# Reshaping a nanobody against a DUF4357 protein

The target is a DUF4357 domain-containing protein from Eubacteriales, possibly just one domain of it. The site comprises a helix near the end of the chain, the loop leading into it, and the nearby N-terminus.

Target sequence: MDFYMKSAKNNYLARLTYTEGQFVLKKGSTVSQNVSNHFKSYKTVIKRREEAGIKDDELTLKKDIVFNSSSVAGEFVCGSSCNGPSSWKTESGITLKEWMQSL

The starting binder is a 121-residue nanobody: QVQLQESGGGLVQAGGSLRLSCAASGRTDSIFAMGWFRQAPGKEREFVAAIIWSTGSTNYADSVKGRFTISRDNAKNTVYLQMNSLKPEDTAVYYCAALLRGSLTSDYDYWGQGTQVTVSS

Predicted complex (target, then binder):
């Protein structure tokens, strides 16, 4: 099942695949340029972005990245605090939270 | 083992209105969400509107917000698409689709045959 986060204001479009309890942020996803230093996962997001080759002039993922949490995946994308279950949505606008409740 | 039957398509002048219906039958107790999609000639199928069966929560494509309304009648296992202020770019085959509870695929699980909507200028 594929979920999306996008923002015209913050210039990102990301695709997340749920599979077997894991969240895979897909190659080709784009992330926000700025990362706030106000949220709990700030240092982790900065480190994970550096490991993925994300930098000021390269905001596109070149490889899939696995996360154990949809909120951490969302924070990686938007560069700030994120409620993953309510922020990730299917193409038809169904939230990850709503879809998980159908399982 | 869900069957979907659309109705209500037709020819209408720009600025006009149509109401589409989609009756679901078979194992309808497994439905999580119902949606409307459309496909114009030479274009990819696109999302129009969706409704979550249990909560009534709705979602719309930006191109139809304020003009189209999805609704449901749980007693009849039917969803409706009220289309107002129709434009020539709304011309397409409209498909009803059902997403089952626990579906693991991104595509909706069951699809209707489609109903043609044609908006003349």
């Amino acid at each position: 099942m594929d979920f999306y986060m996008k923002s015209a204001k913050n210039n990102y479009l990301a695709r997340l695949t749920y599979t077997e309890g894991q969240f895979v942020l897909k190659k080709g996803s784009t992330v926000s340029q700025n990362v706030s230093n106000h949220f709990k996962s700030y240092k982790t997001v900065i480190k994970r972005r550096e490991e993925a080759g994300i930098k000021d002039d390269e905001l596109t993922l070149k490889k899939d990245i696995v996360f154990n949490s949809s909120s951490v995946a969302g924070e990686f994308v938007c560069g700030s605090s994120c409620n993953g279950p309510s922020s990730w949505k299917t193409e038809s606008g169904i939230t990850l939270k709503e879809w998980m409740q159908s399982l | 083992q869900v069957q979907l039957q659309e109705s209500g398509g037709g020819l209408v002048q720009a600025g006009g209105s149509l109401r589409l219906s989609c009756a679901a039958s078979g194992r309808t107790d497994s439905i999580f969400a119902m949606g409307w999609f459309r496909q114009a000639p030479g274009k990819e199928r696109e999302f129009v509107a969706a409704i979550i069966w249990s909560t009534g929560s709705t979602n719309y494509a930006d191109s139809v917000k304020g003009r189209f309304t999805i609704s449901r009648d749980n007693a009849k296992n039917t969803v409706y698409l009220q289309m107002n202020s129709l434009k020539p770019e709304d011309t397409a085959v409209y498909y009803c689709a059902a997403l089952l509870r626990g579906s693991l695929t991104s595509d909706y699980d069951y699809w209707g045959q489609g109903t043609q909507v044609t908006v003349s200028s």

Every structure and binding outcome here comes from prediction, not measurement. Each mutant is compared with its parent, the best design so far. Numbering runs sequentially along each chain rather than following an antibody scheme.

## Threonine in place of Leu104, glutamate in place of Asp107

In the binder's CDR3 loop, Leu104 rests against target Trp99 and hydrogen-bonds backbone to backbone with target Met1, while Asp107 has no steady partner. Does this mutant lose affinity?

No, predicted affinity is preserved, and the parent stays. Thr104 keeps the backbone bond but loses the packing, and Glu107 finds no partner either.

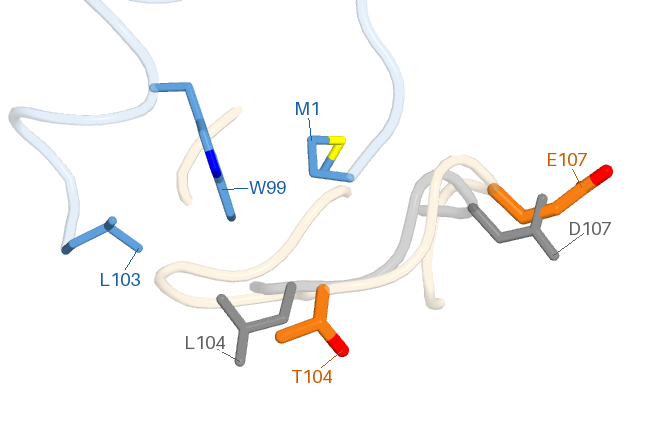
Thr104 and Glu107 with target Met1, Trp99 and Leu103; old side chains are gray, new ones orange and target residues blue. Only one of the repeated predictions is pictured each time, with dashes for its possible hydrogen bonds; the text counts only contacts that most of the models share.

## Threonine in place of Leu104, arginine in place of Ser106, glutamate in place of Asp107

The same pair returns with a substitution at Ser106, which hydrogen-bonds to the backbone of target Asp2. Does the trio leave binding unchanged?

No, predicted binding goes up, and this becomes the parent. Glu107 now hydrogen-bonds to target Thr90, Ser92 and the backbone of Glu91 and Ser92, despite Glu91's like charge. Thr104 packs against target Trp99. Arg106, the only difference from the previous mutant, merely grazes target Met1, so it may help by repositioning CDR3.

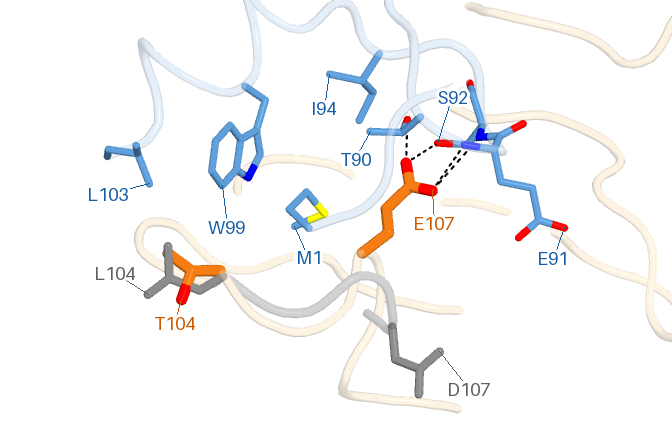
Glu107 and Thr104 with target Met1, Thr90, Glu91, Ser92 and Trp99.

## Leucine in place of Asn59, tyrosine in place of Gly102

Asn59 in CDR2 hydrogen-bonds to the backbone of target Ser92 and Gly93. Gly102 in CDR3 shares a backbone bond with target Ser102. What would you expect from replacing both?

Expect far weaker binding: the prediction finds no reliable docked arrangement. Leucine cannot make asparagine's side-chain bonds, and tyrosine may crowd the loop, so either could be responsible.

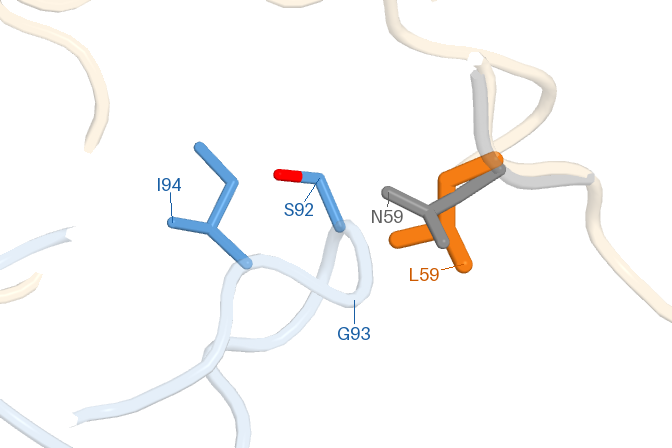
Leu59, laid onto the parent's pose, with target Ser92, Gly93 and Ile94.

## Leucine in place of Phe32, lysine in place of Arg101 and Tyr108

Phe32 in CDR1 lies against target Glu98 and Ser102. In CDR3, Arg101 brushes target Gln101 and Ser102, while Tyr108 packs against and hydrogen-bonds to target Ser92. Does this mutant lose affinity?

Yes, predicted affinity falls sharply, and the binder's placement becomes uncertain. Losing two aromatic rings is a plausible cause, though no substitution is isolated.

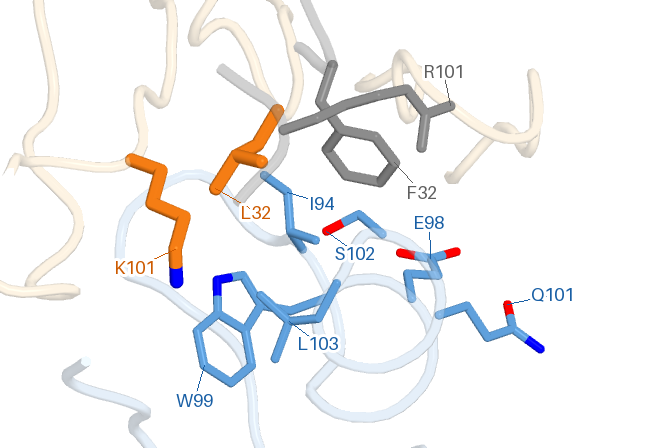
Leu32 and Lys101 with target Ile94, Glu98, Gln101 and Ser102.

## Arginine in place of Phe32, phenylalanine in place of Ser103

Phe32 leans on the target helix, and the backbone of CDR3's Ser103 hydrogen-bonds to target Trp99. Do these substitutions leave binding unchanged?

No, predicted binding drops steeply, with no convincing complex. A charge at a packing position, extra bulk in CDR3, or both may spoil the fit.

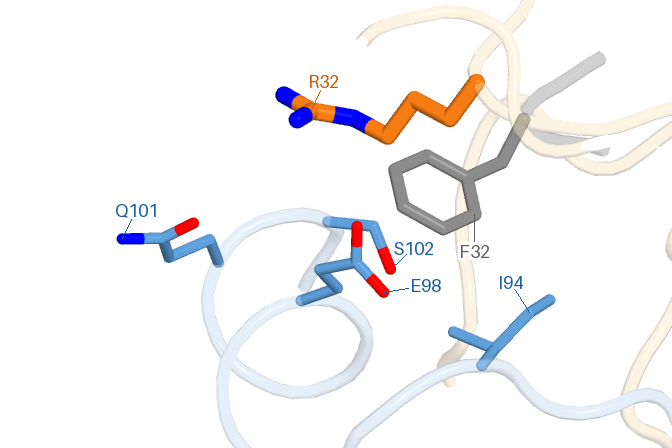
Arg32 with target Ile94, Glu98, Gln101 and Ser102.

## Glutamate in place of Ile52

Ile52 in CDR2 nestles against target Ile94 and Glu98. What would you expect from an acid here?

Expect much weaker binding, with no dependable pose in the model. Glutamate probably gives up the hydrophobic contact while repelling target Glu98.

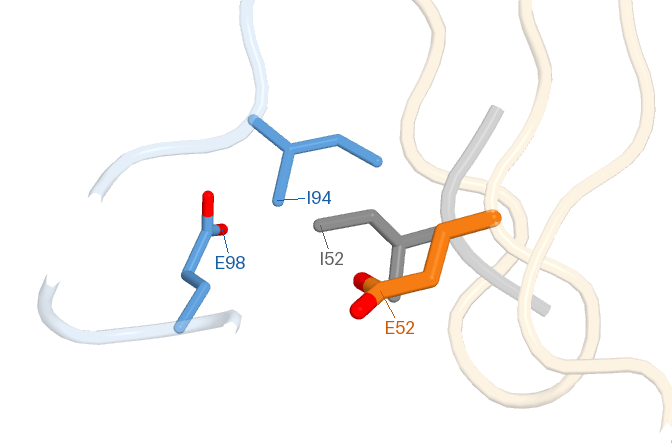
Glu52 with target Ile94 and Glu98.

## Tyrosine in place of Arg101, glycine in place of Asp109

Arg101 only skims target Gln101 and Ser102, and Asp109, also in CDR3, makes no lasting contact. Does this mutant lose affinity?

No, it gains predicted affinity, and both substitutions carry forward. Tyr101 packs against target Ser102, although Thr104 slips off target Trp99. The ring may suit the helix end better than flexible arginine, but Gly109 could also contribute.

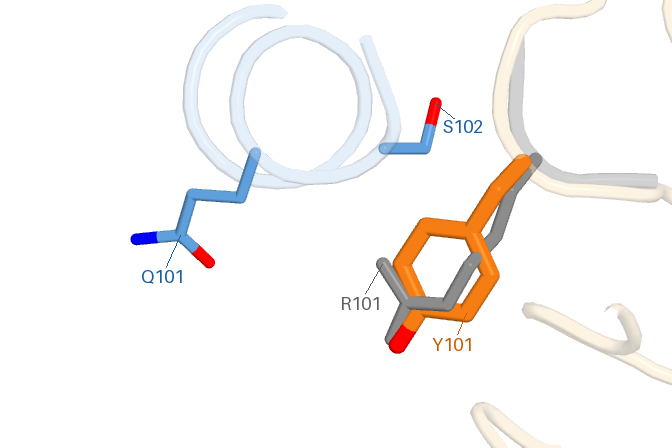
Tyr101 with target Gln101 and Ser102.

## Glycine in place of Arg106

Arg106 makes only glancing contact with target Met1. Does removing its side chain leave binding unchanged?

No, modelled binding goes down. Gly106 grazes target Met1 and Trp99, but Thr104 loses its bond to target Met1, Glu107 its bond to target Thr90, and Ile52 its packing against target Ile94. Glycine's flexibility may loosen a loop that arginine helps position.

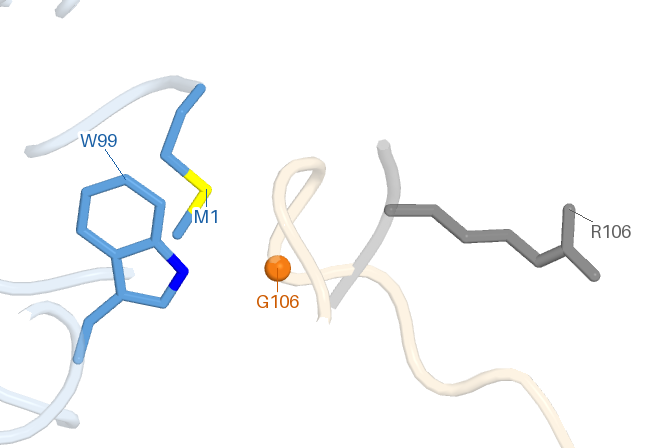
Gly106 with target Met1 and Trp99, the parent laid onto the new pose.

## Leucine in place of Ile52

Ile52 still sits against target Ile94 and Glu98. What would you expect from its isomer?

Expect roughly unchanged binding. Leucine keeps both contacts, suggesting that hydrophobic bulk matters more than exact branching. The parent retains isoleucine.

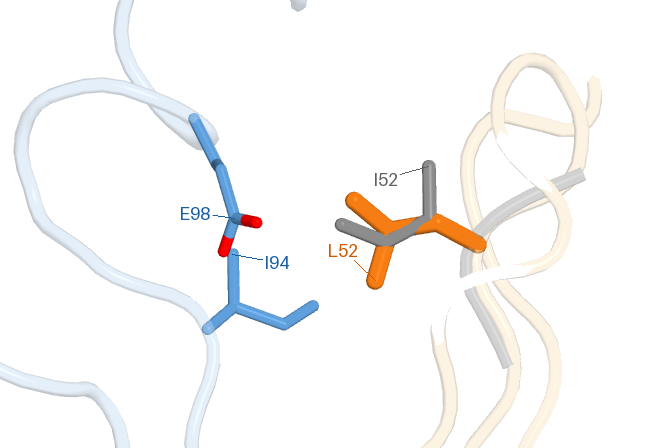
Leu52 with target Ile94 and Glu98.

## Serine in place of Asp29

Asp29 in CDR1 has no stable contact with the target. Does the serine mutant lose affinity?

No, computed affinity is preserved. Serine finds no partner either, so this charge seems unimportant to the interface. The parent stays.

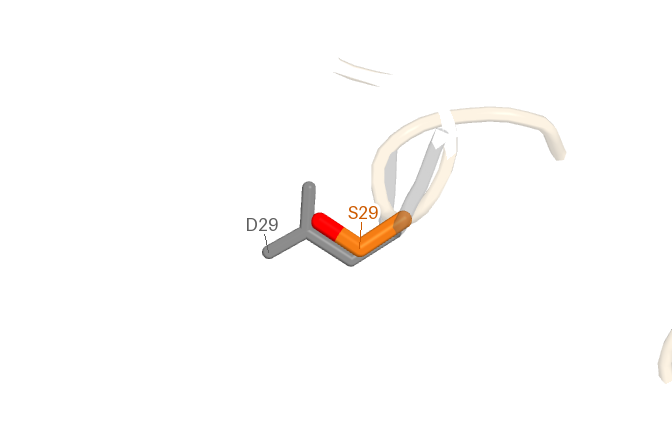
Ser29, with no target residue close enough to draw.

## Leucine in place of Trp53

Trp53 follows Ile52 in CDR2 but has no steady hold on the target. Does leucine leave binding unchanged?

No, predicted binding goes up, giving a new parent. Leu53 makes no steady contact itself, yet binder Ser57 gains a hydrogen bond to target Glu98, and Thr104 again packs against target Trp99. The effect looks indirect: a smaller side chain may let the loops settle differently.

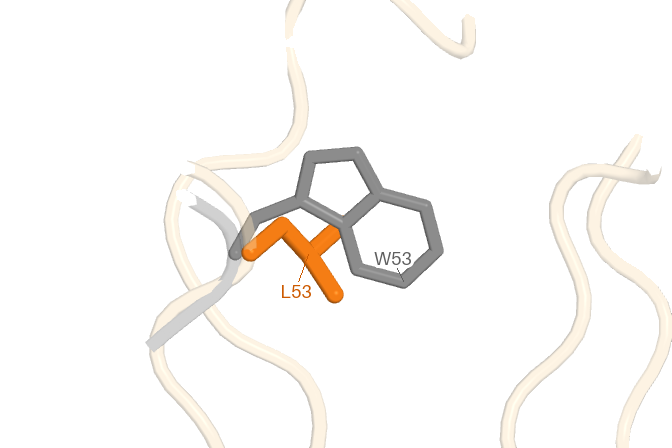
Leu53, with no target residue within drawing range.

## Tyrosine in place of Thr104, glycine in place of Arg106, aspartate in place of Glu107

Thr104 contacts target Met1 and Trp99, Arg106 brushes that methionine, and Glu107 bonds along the target loop from Thr90 to Ser92. What would you expect from changing all three?

Expect far weaker binding. Tyr104 trades its position's contacts for target Leu103, Gly106 makes only light contact, and Asp107 has no steady partner. Aspartate may be too short to reach the loop, though the other substitutions could share the blame.

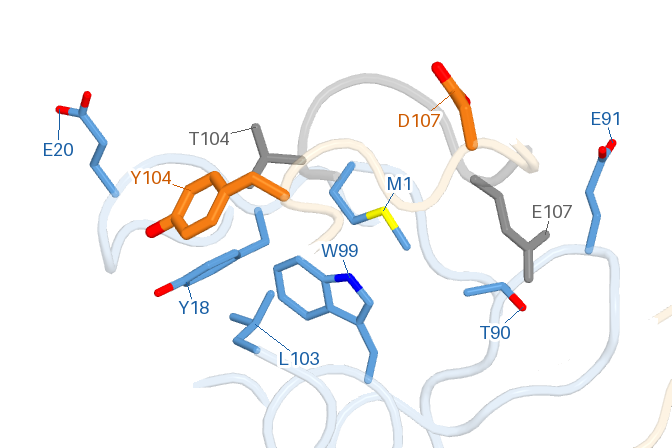
Asp107 and Tyr104 with target Met1, Thr90, Glu91, Trp99 and Leu103.

## Serine in place of Ile52

Ile52 offers target Ile94 and Glu98 a nonpolar surface. Does the serine mutant lose affinity?

Yes, the predicted loss is large. Ser52 hydrogen-bonds to target Glu98, but the packing disappears, as do the bonds from binder Ser57 and Asn59. A new polar contact apparently cannot replace hydrophobic bulk here.

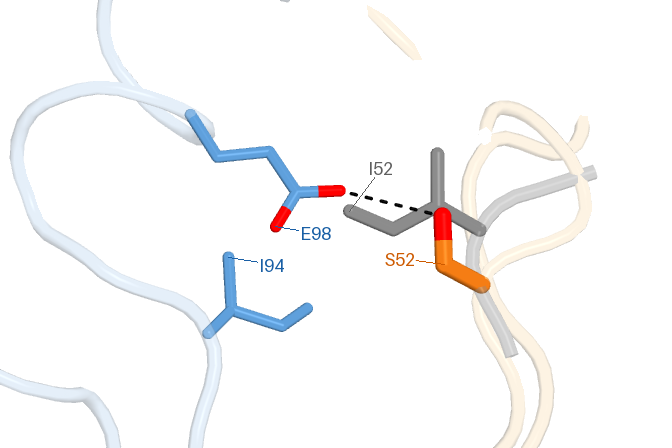
Ser52 with target Ile94 and Glu98.

## Serine in place of Gly102

Binder Gly102 hydrogen-bonds backbone to backbone with target Ser102. Does adding a small side chain leave binding unchanged?

No, computed binding goes down. The new serine has no steady contact, and binder Ser103 and Thr104 let go of target Trp99, although binder Phe32 and Leu99 now pack against it. Glycine probably permits a close approach that serine hinders.

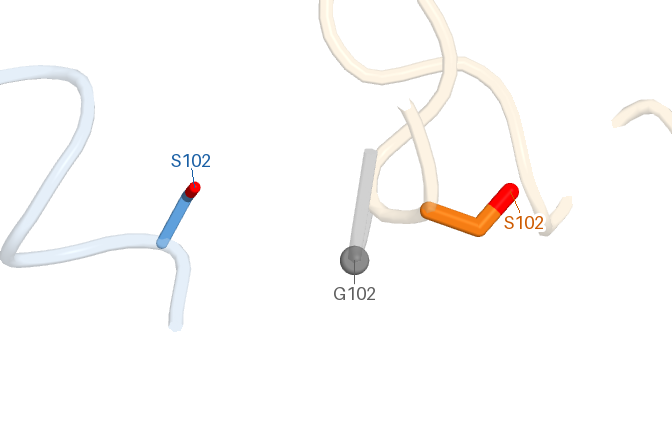
Serine in place of binder Gly102, with target Ser102.

## Glutamine in place of Phe32

In this parent, Phe32 rests against target Ile94 and Ser102. What would you expect from a polar amide here?

Expect much weaker binding. Gln32 keeps only the Ile94 contact. Despite some new packing along the target loop, Ile52 and Ser57 lose hold of target Glu98, and Asn59 loses its bond to target Gly93. The ring likely helps seat the binder on the helix.

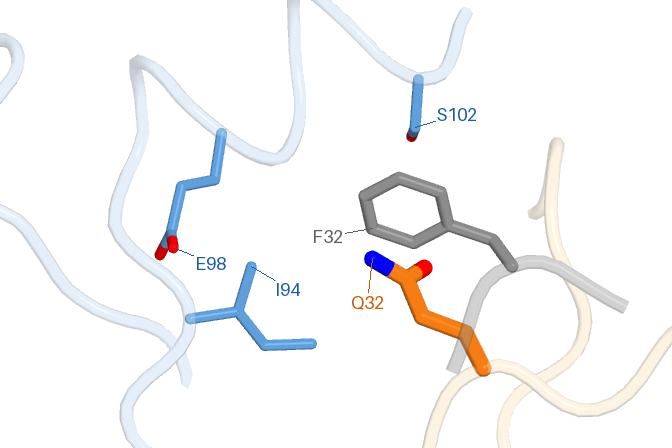
Gln32 with target Ile94, Glu98 and Ser102.

## Glutamine in place of Ser57, tyrosine in place of Leu99, aspartate in place of Glu107

Ser57 in CDR2 bonds to target Glu98, Leu99 in CDR3 grazes target Ile94, and Glu107 grips the target loop. Does this mutant lose affinity?

Yes, predicted affinity plunges, and no trustworthy pose emerges. The shorter acid may again fail to reach, or the two larger residues may crowd the interface.

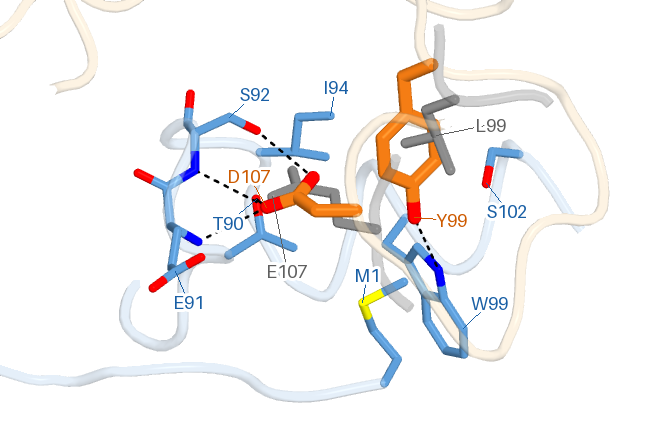
Asp107 and Tyr99 with target Thr90, Ser92, Ile94 and Trp99.

## Leucine in place of Asn59, phenylalanine in place of Thr104

Asn59 bonds to the backbone of target Gly93, while Thr104 engages target Met1 and Trp99. Do more hydrophobic residues leave binding unchanged?

No, modelled binding falls a long way. Leu59 packs against target Gly93 and Ile94, and Phe104 keeps its backbone bond while touching target Tyr18, Trp99 and Leu103. However, the hydrogen bonds from binder positions 57 and 59 vanish, and the extra packing apparently cannot compensate.

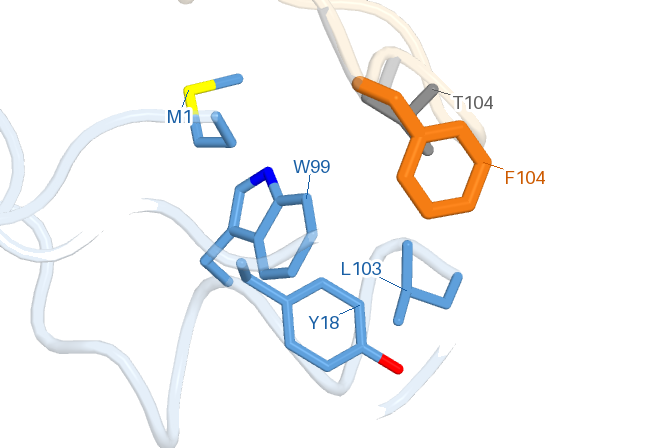
Phe104 with target Met1, Tyr18, Trp99 and Leu103.

## Arginine in place of Tyr101 and Thr104, alanine in place of Glu107

Tyr101 and Thr104 lie against target Ser102 and Trp99 respectively, and Glu107 bonds to the target loop. What would you expect from this combination?

Expect far weaker binding. Arg101 and Ala107 scarcely reach the target, and Arg104 keeps only the backbone bond to target Met1. Losing glutamate's hydrogen bonds probably matters, but cannot be separated from the lost packing.

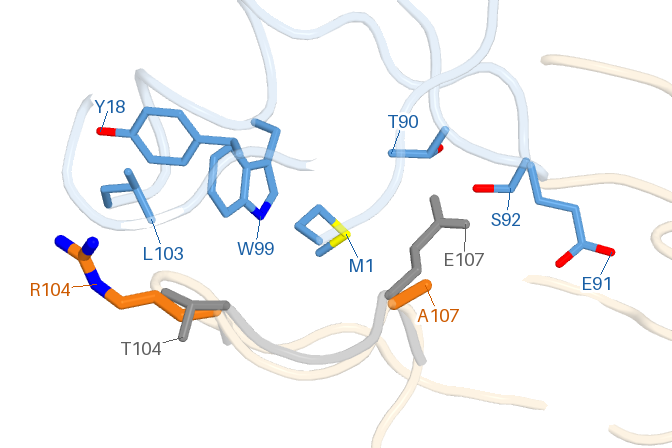
Ala107 and Arg104 with target Met1, Thr90, Glu91, Ser92 and Trp99.

## Serine in place of Tyr101, leucine in place of Ser103

Tyr101 covers target Ser102, and binder Ser103 bonds through its backbone to target Trp99. Does this mutant lose affinity?

Yes, predicted affinity is lost. The new leucine packs against target Tyr18 and Trp99 but lacks the backbone bond, while Ser101 hardly reaches the helix. Either loss could outweigh the added packing.

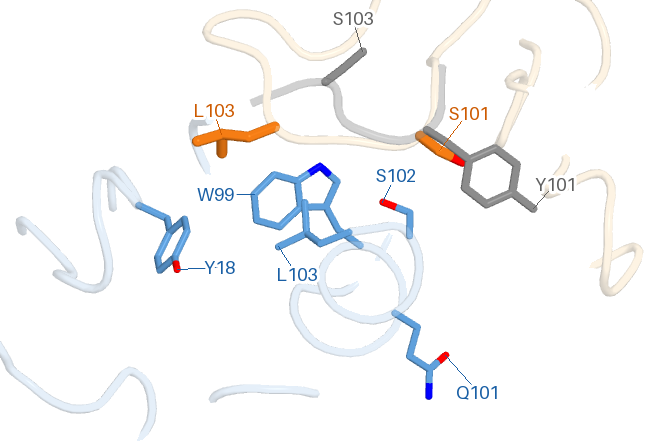
Binder Leu103 and Ser101 with target Tyr18, Trp99, Gln101 and Ser102.

## What this target wants from a binder

The best design is the parent that emerges with leucine in place of Trp53. It also carries Tyr101, Thr104, Arg106, Glu107 and Gly109, and is predicted to bind far better than the start, with a confidently modelled interface.

Final sequence: QVQLQESGGGLVQAGGSLRLSCAASGRTDSIFAMGWFRQAPGKEREFVAAIILSTGSTNYADSVKGRFTISRDNAKNTVYLQMNSLKPEDTAVYYCAALLYGSTTREYGYWGQGTQVTVSS

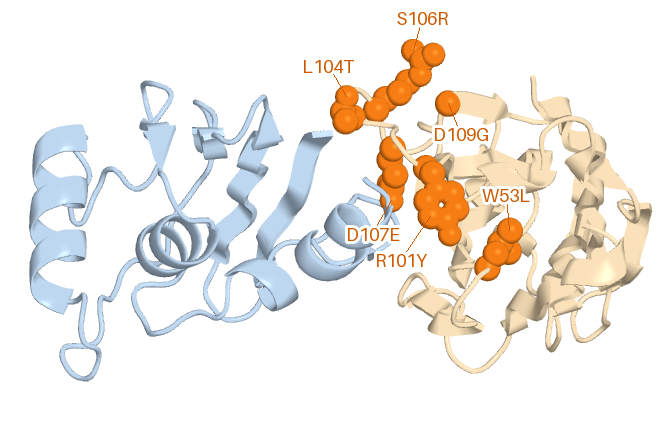
The final complex, with the target pale blue, the binder pale orange and side chains that differ from the start as orange spheres.

Against the target's Ile94 and helix, the predictions favor nonpolar packing: phenylalanine at binder position 32, isoleucine or leucine at 52, and probably tyrosine at 101. Binder Ser57 adds a hydrogen bond to target Glu98.

Along the target loop from Thr90 to Gly93, they favor hydrogen-bonding side chains: the binder's Asn59, Tyr108 and long-reaching Glu107. From the framework, Phe47 packs against target Ser92 and Arg45 forms a salt bridge with target Glu91.

Binder Gly102, Ser103 and Thr104 hold target Ser102, Trp99 and Met1 through their backbones, and glycine is preferred to serine at 102. Binder Leu53 and Arg106 appear to help indirectly, so a residue with little contact can still matter.

The predictions argue against polar or charged residues at binder positions 32 and 52, and against glycine at 106. Mutants with several substitutions also suggest avoiding a shorter side chain at 107, added bulk at 103, aromatic rings at 104, and trading hydrogen bonds for extra hydrophobic contact.